A histidine, approached by two of the binder's helices at once, was the landmark of this site on a small CPxCG-related zinc finger protein from Alphaproteobacteria. The binder was a 75-residue minibinder. Every structure and binding verdict here came from computation, with no experimental measurement behind it.

Target sequence: MADAGKFGSCCDGLKDALAGEDFEPLIAVDEDGVLYMSVGLLDTEKDDEPNMVDHPVFFCPFCGTKLQTPEDVDAKTAHS

Starting binder: HNFKKYFRVRKAKKKKTREKLIDLMVALYKKMLEKGGGFKKSTKVIKKEFEKLSNEEILKITMKYEEESFKLANQ

Backbone model:
């Protein structure tokens, strides 16, 4: 599904990261249209695969273009 | 706005997630260095530095970076 079009237009770095498989699922647009990126992993106590910790991407990590604000994320995830 | 309220924790469903995370961090860090105009470290050196770190240590580094990004986005 090509729902990453708006976010993939700022530079080739983000475009390639969203289109490729090398970093999936570490950087992706979710079902609400919010762009998330993994900021790290949390080890579990049972030696299972670690949990991913994600956070919204506000500025493109490749080019620095402002992509989202906390207000944008709140609006997309609110269901009032 | 609270920086920490936006975190999500999800199970890693794919094998080698740590390896993929390190590759992503190397790619991002190298791009930041290129914009800063001057670091001489090669991709191999940067990757070796991340590979020495635990998952917890990597998270602390990236969380600091994301917190600064959040502050800028929230103004």
């Amino acid at each position: 599904m090509a729902d990453a079009g708006k976010f993939g237009s700022c530079c080739d770095g983000l475009k390639d990261a969203l289109a490729g498989e090398d970093f999936e699922p570490l950087i992706a647009v979710d079902e609400d249209g919010v762009l998330y990126m993994s900021v790290g992993l949390l080890d579990t106590e049972k030696d299972d695969e670690p949990n991913m910790v994600d956070h919204p991407v506000f500025f493109c990590p490749f080019c620095g273009t402002k992509l989202q604000t906390p207000e944008d994320v709140d609006a997309k995830t609110a269901h009032s | 706005h609270n920086f920490k309220k936006y975190f999500r924790v999800r199970k890693a469903k794919k094998k080698k997630t740590r390896e993929k995370l390190i590759d992503l961090m190397v790619a991002l860090y190298k791009k930041m260095l290129e914009k800063g105009g001057g670091f001489k470290k090669s991709t191999k050196v940067i990757k070796k530095e991340f590979e020495k770190l635990s998952n917890e240590e990597i998270l602390k580094i990236t969380m600091k970076y994301e917190e600064e990004s959040f502050k800028l986005a929230n103004q």

That histidine, target H55, met binder F3 and Y6 from helix 1, F7 from the following loop and E66 from helix 4. The binder's short strand paired with target M52 and D54, helix 2 covered target F23, M37 and L41, and the end of helix 4 lay against target F58, F59 and P70. This design was the initial baseline, and each candidate was compared with the baseline of its time.

The first candidate was R8→M, and provided it was present, the binder's hold on the target was predicted to stay about the same. This strand position lost its salt bridges to target D30 and D54 but kept its contact with Y36 and its backbone hydrogen bond to D54. The charge therefore seemed dispensable here. The baseline kept R8.

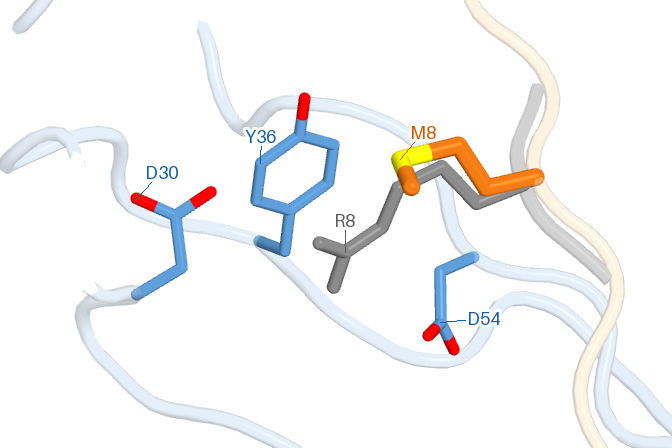
R8→M beside target D30, Y36 and D54, with the old side chain in gray, the new one in orange and target residues in blue. Only one of the repeated predictions is pictured each time, with dashes for its possible hydrogen bonds; the discussion ignores those that don't recur across predictions.

H1→Q + L28→K + K44→E + E66→K was evaluated for its effect on binding, and the computed call was strongly unfavorable. The candidate could not be placed reliably on the target. In the baseline, binder H1 and K44 had no stable contacts, L28 lay against target M37, P61 and F62, and E66 hydrogen-bonded to target H55. Burying a lysine at either of the latter sites could have been costly, though neither was tested alone.

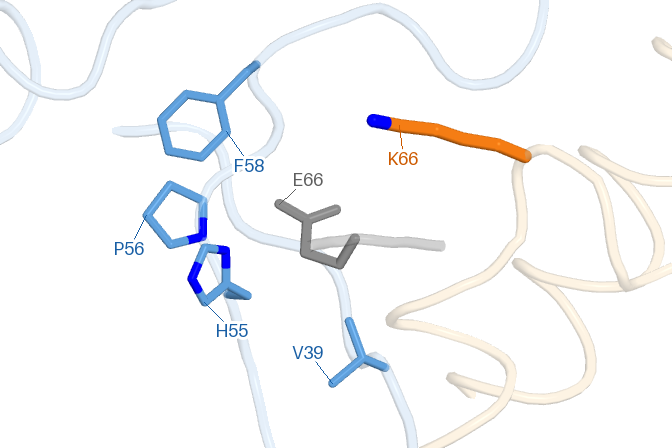
E66→K, with the candidate laid onto the earlier pose, near target V39, H55, P56 and F58.

With L59→I, the design likely ranked alongside the baseline in predicted binding. This helix 4 side chain traded target V39 and V53 for L41 while staying on G40 and L42, and binder E66 lost touch with target H55. The nonpolar patch apparently tolerated a differently branched side chain. L59 stayed.

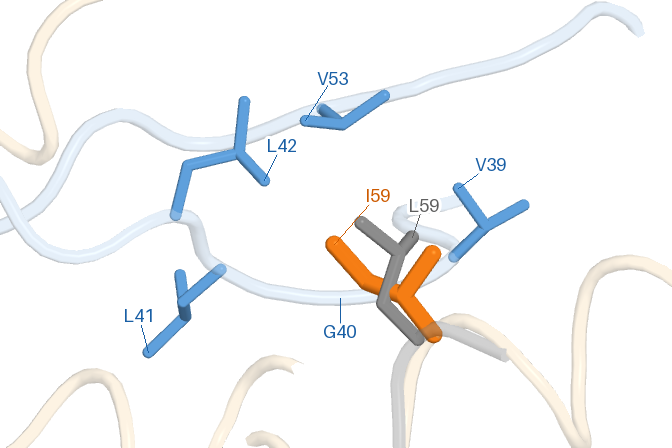
L59→I among target V39, G40, L41, L42 and V53.

With E56→W + L59→F applied in helix 4, modelled binding was maintained. E56 had only grazed target L41, and the tryptophan found no lasting partner. The phenylalanine kept target V39, G40 and V53 but lost L42. The extra aromatic bulk seemed to cover nothing new, and neither mutation was kept.

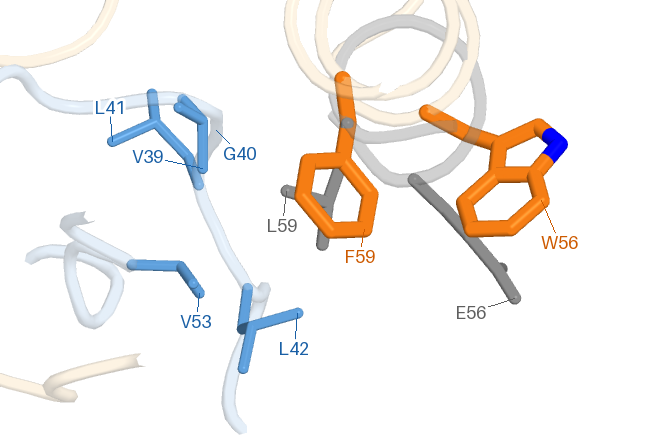
E56→W + L59→F with target V39, G40, L41, L42 and V53.

Provided F7→R was present, the binder's grip was expected to hold steady. The loop phenylalanine had touched target V39, V53 and H55, whereas arginine reached only V53, and binder F3 lost its backbone hydrogen bond to target H55. That suggested the ring was not an essential anchor. The baseline was unchanged.

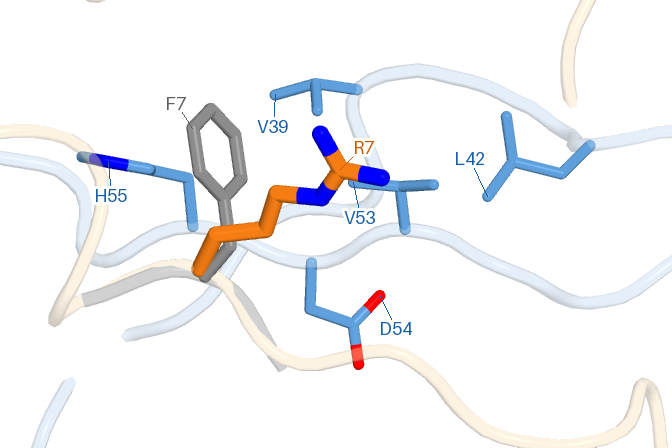
F7→R near target V39, V53, D54 and H55.

When A12→N + A27→I was evaluated, the predicted effect on binding was favorable. Loop residue 12 exchanged a backbone hydrogen bond with target P50 for contact with M52. In helix 2, where A27 had made no regular contact, isoleucine reached target F23 and F62, although binder L28 let go of F62. Filling space beside those aromatic rings was a plausible source of the gain, but the mutations were not separated. Both entered the baseline.

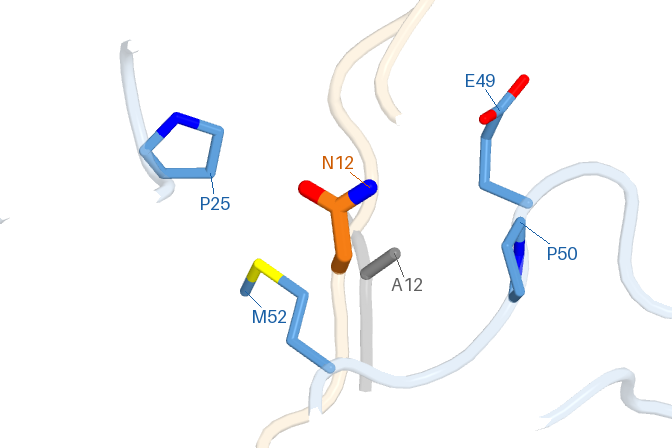
A12→N alongside target P25, E49, P50 and M52.

With E66→V, the candidate ranked above that baseline as a predicted binder. The helix 4 glutamate had touched target V39 and hydrogen-bonded to H55, while valine gave up the bond and nestled against both. Presumably the hydrogen bond had not repaid the cost of stripping water from a carboxylate in this fairly nonpolar spot. V66 was carried forward.

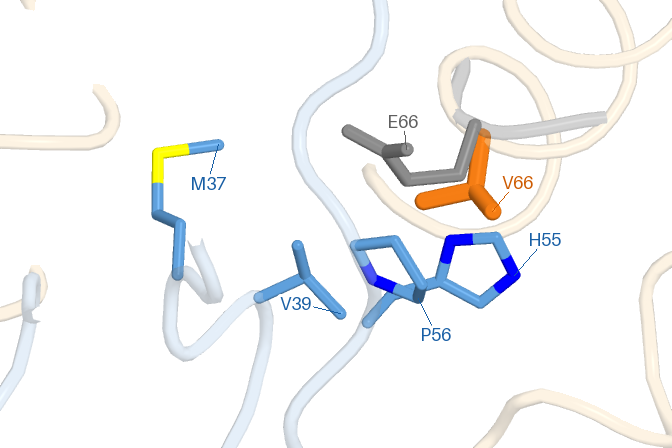
E66→V facing target M37, V39, H55 and P56.

With F70→Y applied, computed binding was essentially unchanged. Either ring, near the end of helix 4, rested on target F58 and P70, and the added hydroxyl gained no hydrogen bond to the target. The baseline retained F70.

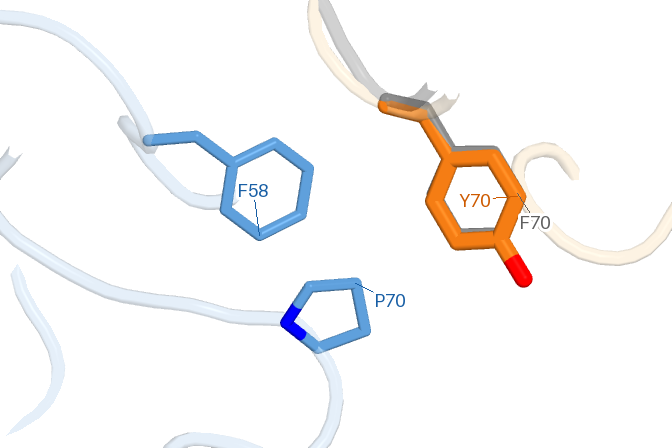
F70→Y next to target F58 and P70.

Provided L28→A + E56→K + S69→D + F70→Y was present, the hold was predicted to tighten. S69 in helix 4 had only brushed target F58 and F59, but aspartate hydrogen-bonded to the backbone of both, a job that suits a carboxylate facing amide NH groups. Binder A28 largely withdrew from target P61, K56 stayed clear of the interface, and binder M25 and Y65 gained contact with target M37. Since F70→Y alone had been neutral, D69 looked the likeliest contributor, without being isolated. All four mutations joined the baseline.

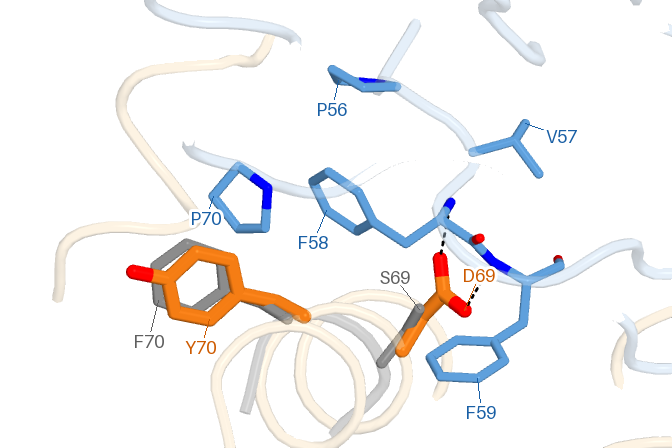
S69→D + F70→Y with target P56, V57, F58, F59 and P70.

L21→T + L24→M + K31→W + A73→M was assessed next, and the predicted effect on binding was strongly unfavorable. In helix 2, T21 lost target S38 and put a polar group beside V39 and L41, while binder M24 and W31 reached additional target residues. M73 in helix 4 extended to target K66, T69 and P70. Meanwhile binder F3 and Y6 lost their contacts with target H55, so the larger side chains may have disturbed the overall fit.

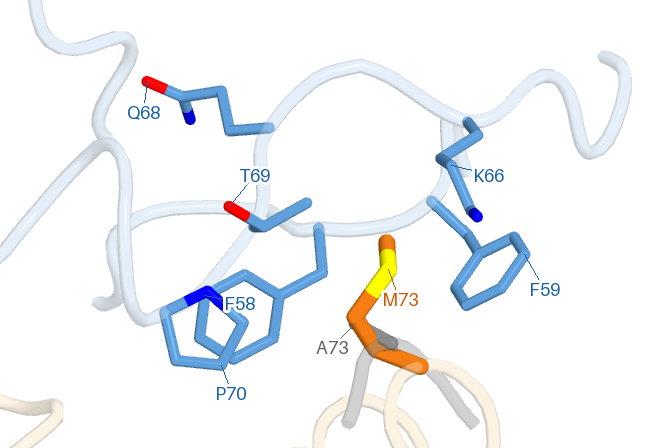
A73→M among target F58, F59, K66, T69 and P70.

With K11→T + D69→L, the design ranked far below the baseline in predicted binding. Loop residue 11 was marginal to the interface in either form. Leucine at 69 touched target F59, but its side chain could not replace the hydrogen bonds to the backbone of F58 and F59. That loss was the likelier cause, and a reminder that a hydrophobic-looking patch can present polar backbone groups.

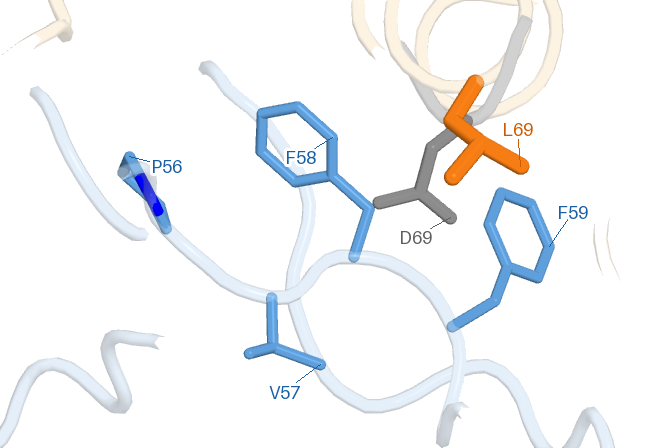
D69→L beside target P56, V57, F58 and F59.

With K13→Y + K31→R applied, binding was predicted to be reduced. Loop residue 13 lost a faint contact with target E49. R31 in helix 2 kept target P61 and C63, adding F62 and a hydrogen bond to the C63 backbone. Further along that helix, however, binder K20 lost its interactions with target E21, D22 and F23, which may have outweighed the local gain.

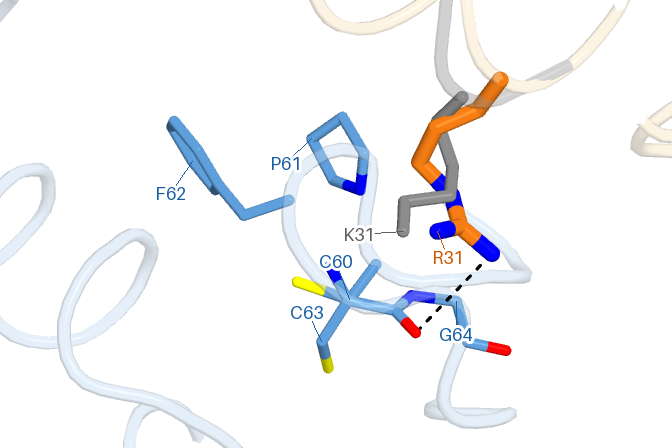
K31→R by target C60, P61, F62, C63 and G64.

Provided F7→Y + K14→R + K20→S + Y65→N was present, the grip was expected to loosen sharply. Binder Y7 added target V39, and loop residue R14 replaced a salt bridge to target E24 with hydrogen bonds to the D22 and E24 backbone. S20 seemed too short to keep the lysine's bonds to that same loop, and N65 left target M37. Binder D69 also lost its bonds to the target backbone, so several losses could have contributed.

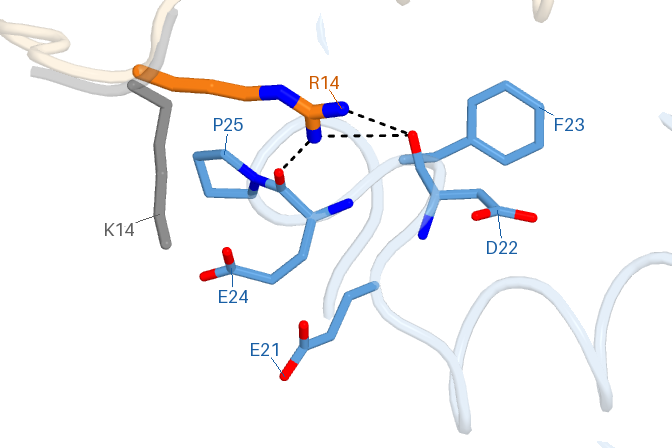
K14→R near target E21, D22, F23, E24 and P25.

For Y6→W + Y70→V, the computed call on binding was unfavorable. Tryptophan in helix 1 reached target F58 but gave up H55 and the tyrosine's hydrogen bond to D74. Valine at 70 scarcely reached target F58 and lost P70. Both tyrosines had bordered that proline, and losing either the hydroxyl at 6 or the ring at 70 could have mattered.

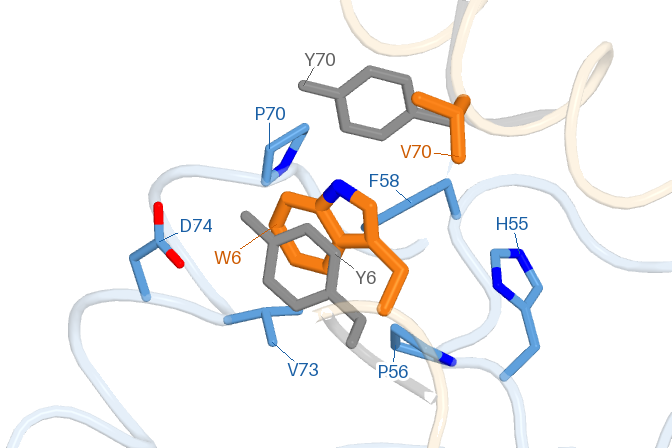
Y6→W + Y70→V with target H55, P56, F58, P70, V73 and D74.

With K14→S + D23→G + D69→N + A73→T, the candidate fell below the baseline as a predicted binder. S14 lost the salt bridge to target E24, and N69, though shaped like aspartate, made no hydrogen bonds to the target F58 and F59 backbone. T73 picked up target P70 as binder N74 released it. G23 remained peripheral, although glycine can destabilize a helix. The result was consistent with charge mattering at 14 or 69.

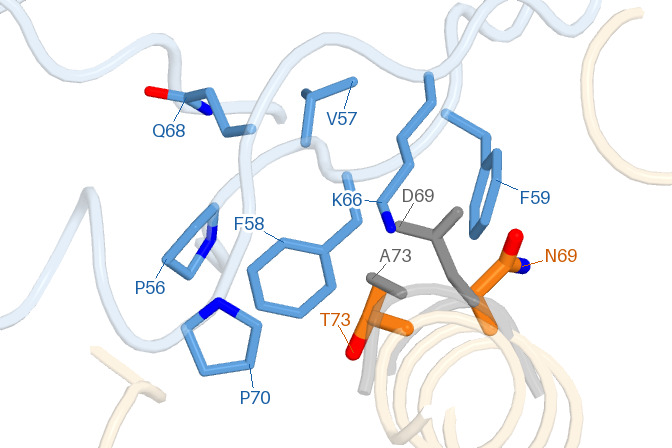
D69→N + A73→T around target P56, F58, F59 and P70.

With Y6→F + R10→E + K31→A + N55→S applied, modelled binding was greatly reduced. On the binder strand, E10 kept its backbone pairing with target M52 but lost hydrogen bonds to P25 and S38, and the salt bridge with D54 gave way to neighboring like charges. F6 lost the bond to target D74 and most of its packing, A31 retreated from target P61 and C63, and S55 lost target D43. Charge repulsion was an obvious suspect, but the blame could not be apportioned.

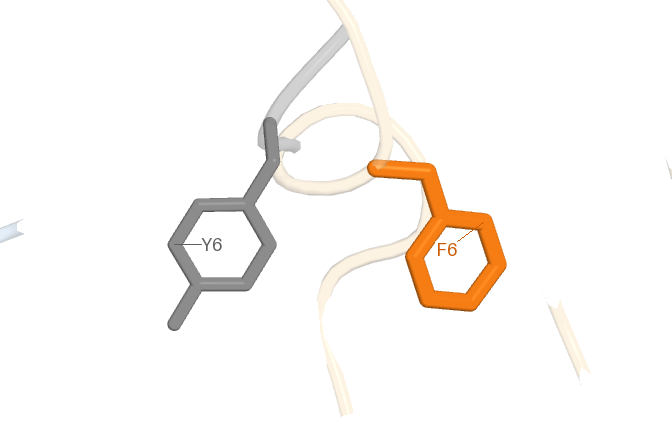
Y6→F, with the old binder laid onto the new pose and no target residue near enough to draw.

The best design overall carried A12→N + A27→I + L28→A + E56→K + E66→V + S69→D + F70→Y. It ranked far above the start in predicted binding, with a confidently modelled interface.

Final binder: HNFKKYFRVRKNKKKKTREKLIDLMVIAYKKMLEKGGGFKKSTKVIKKEFEKLSNKEILKITMKYVEEDYKLANQ

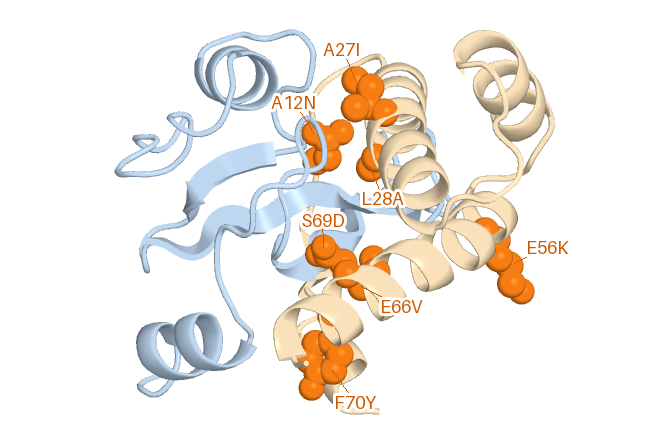
The final complex, with the target in pale blue, the binder in pale orange and side chains that differ from the start as orange spheres.

For this target, the predictions favored nonpolar coverage combined with well-placed polar groups. The cleanest evidence supported a compact hydrophobe, valine, at binder position 66 against target V39 and H55. Grouped mutations pointed to aspartate at 69 for the target F58 and F59 backbone, and isoleucine at 27 for target F23 and F62. Just as indirectly, they supported keeping binder Y6 and an aromatic ring at 70 around target P70, R10 opposite target D54, and K14 and K20 along the target's acidic E21 to E24 loop.

Binder positions 7, 8 and 59 tolerated the single substitutions tried. The predictions disfavored combinations that put lysines at 28 and 66, an acid at 10, or leucine or asparagine at 69, as well as those that added bulk while established contacts slipped away elsewhere.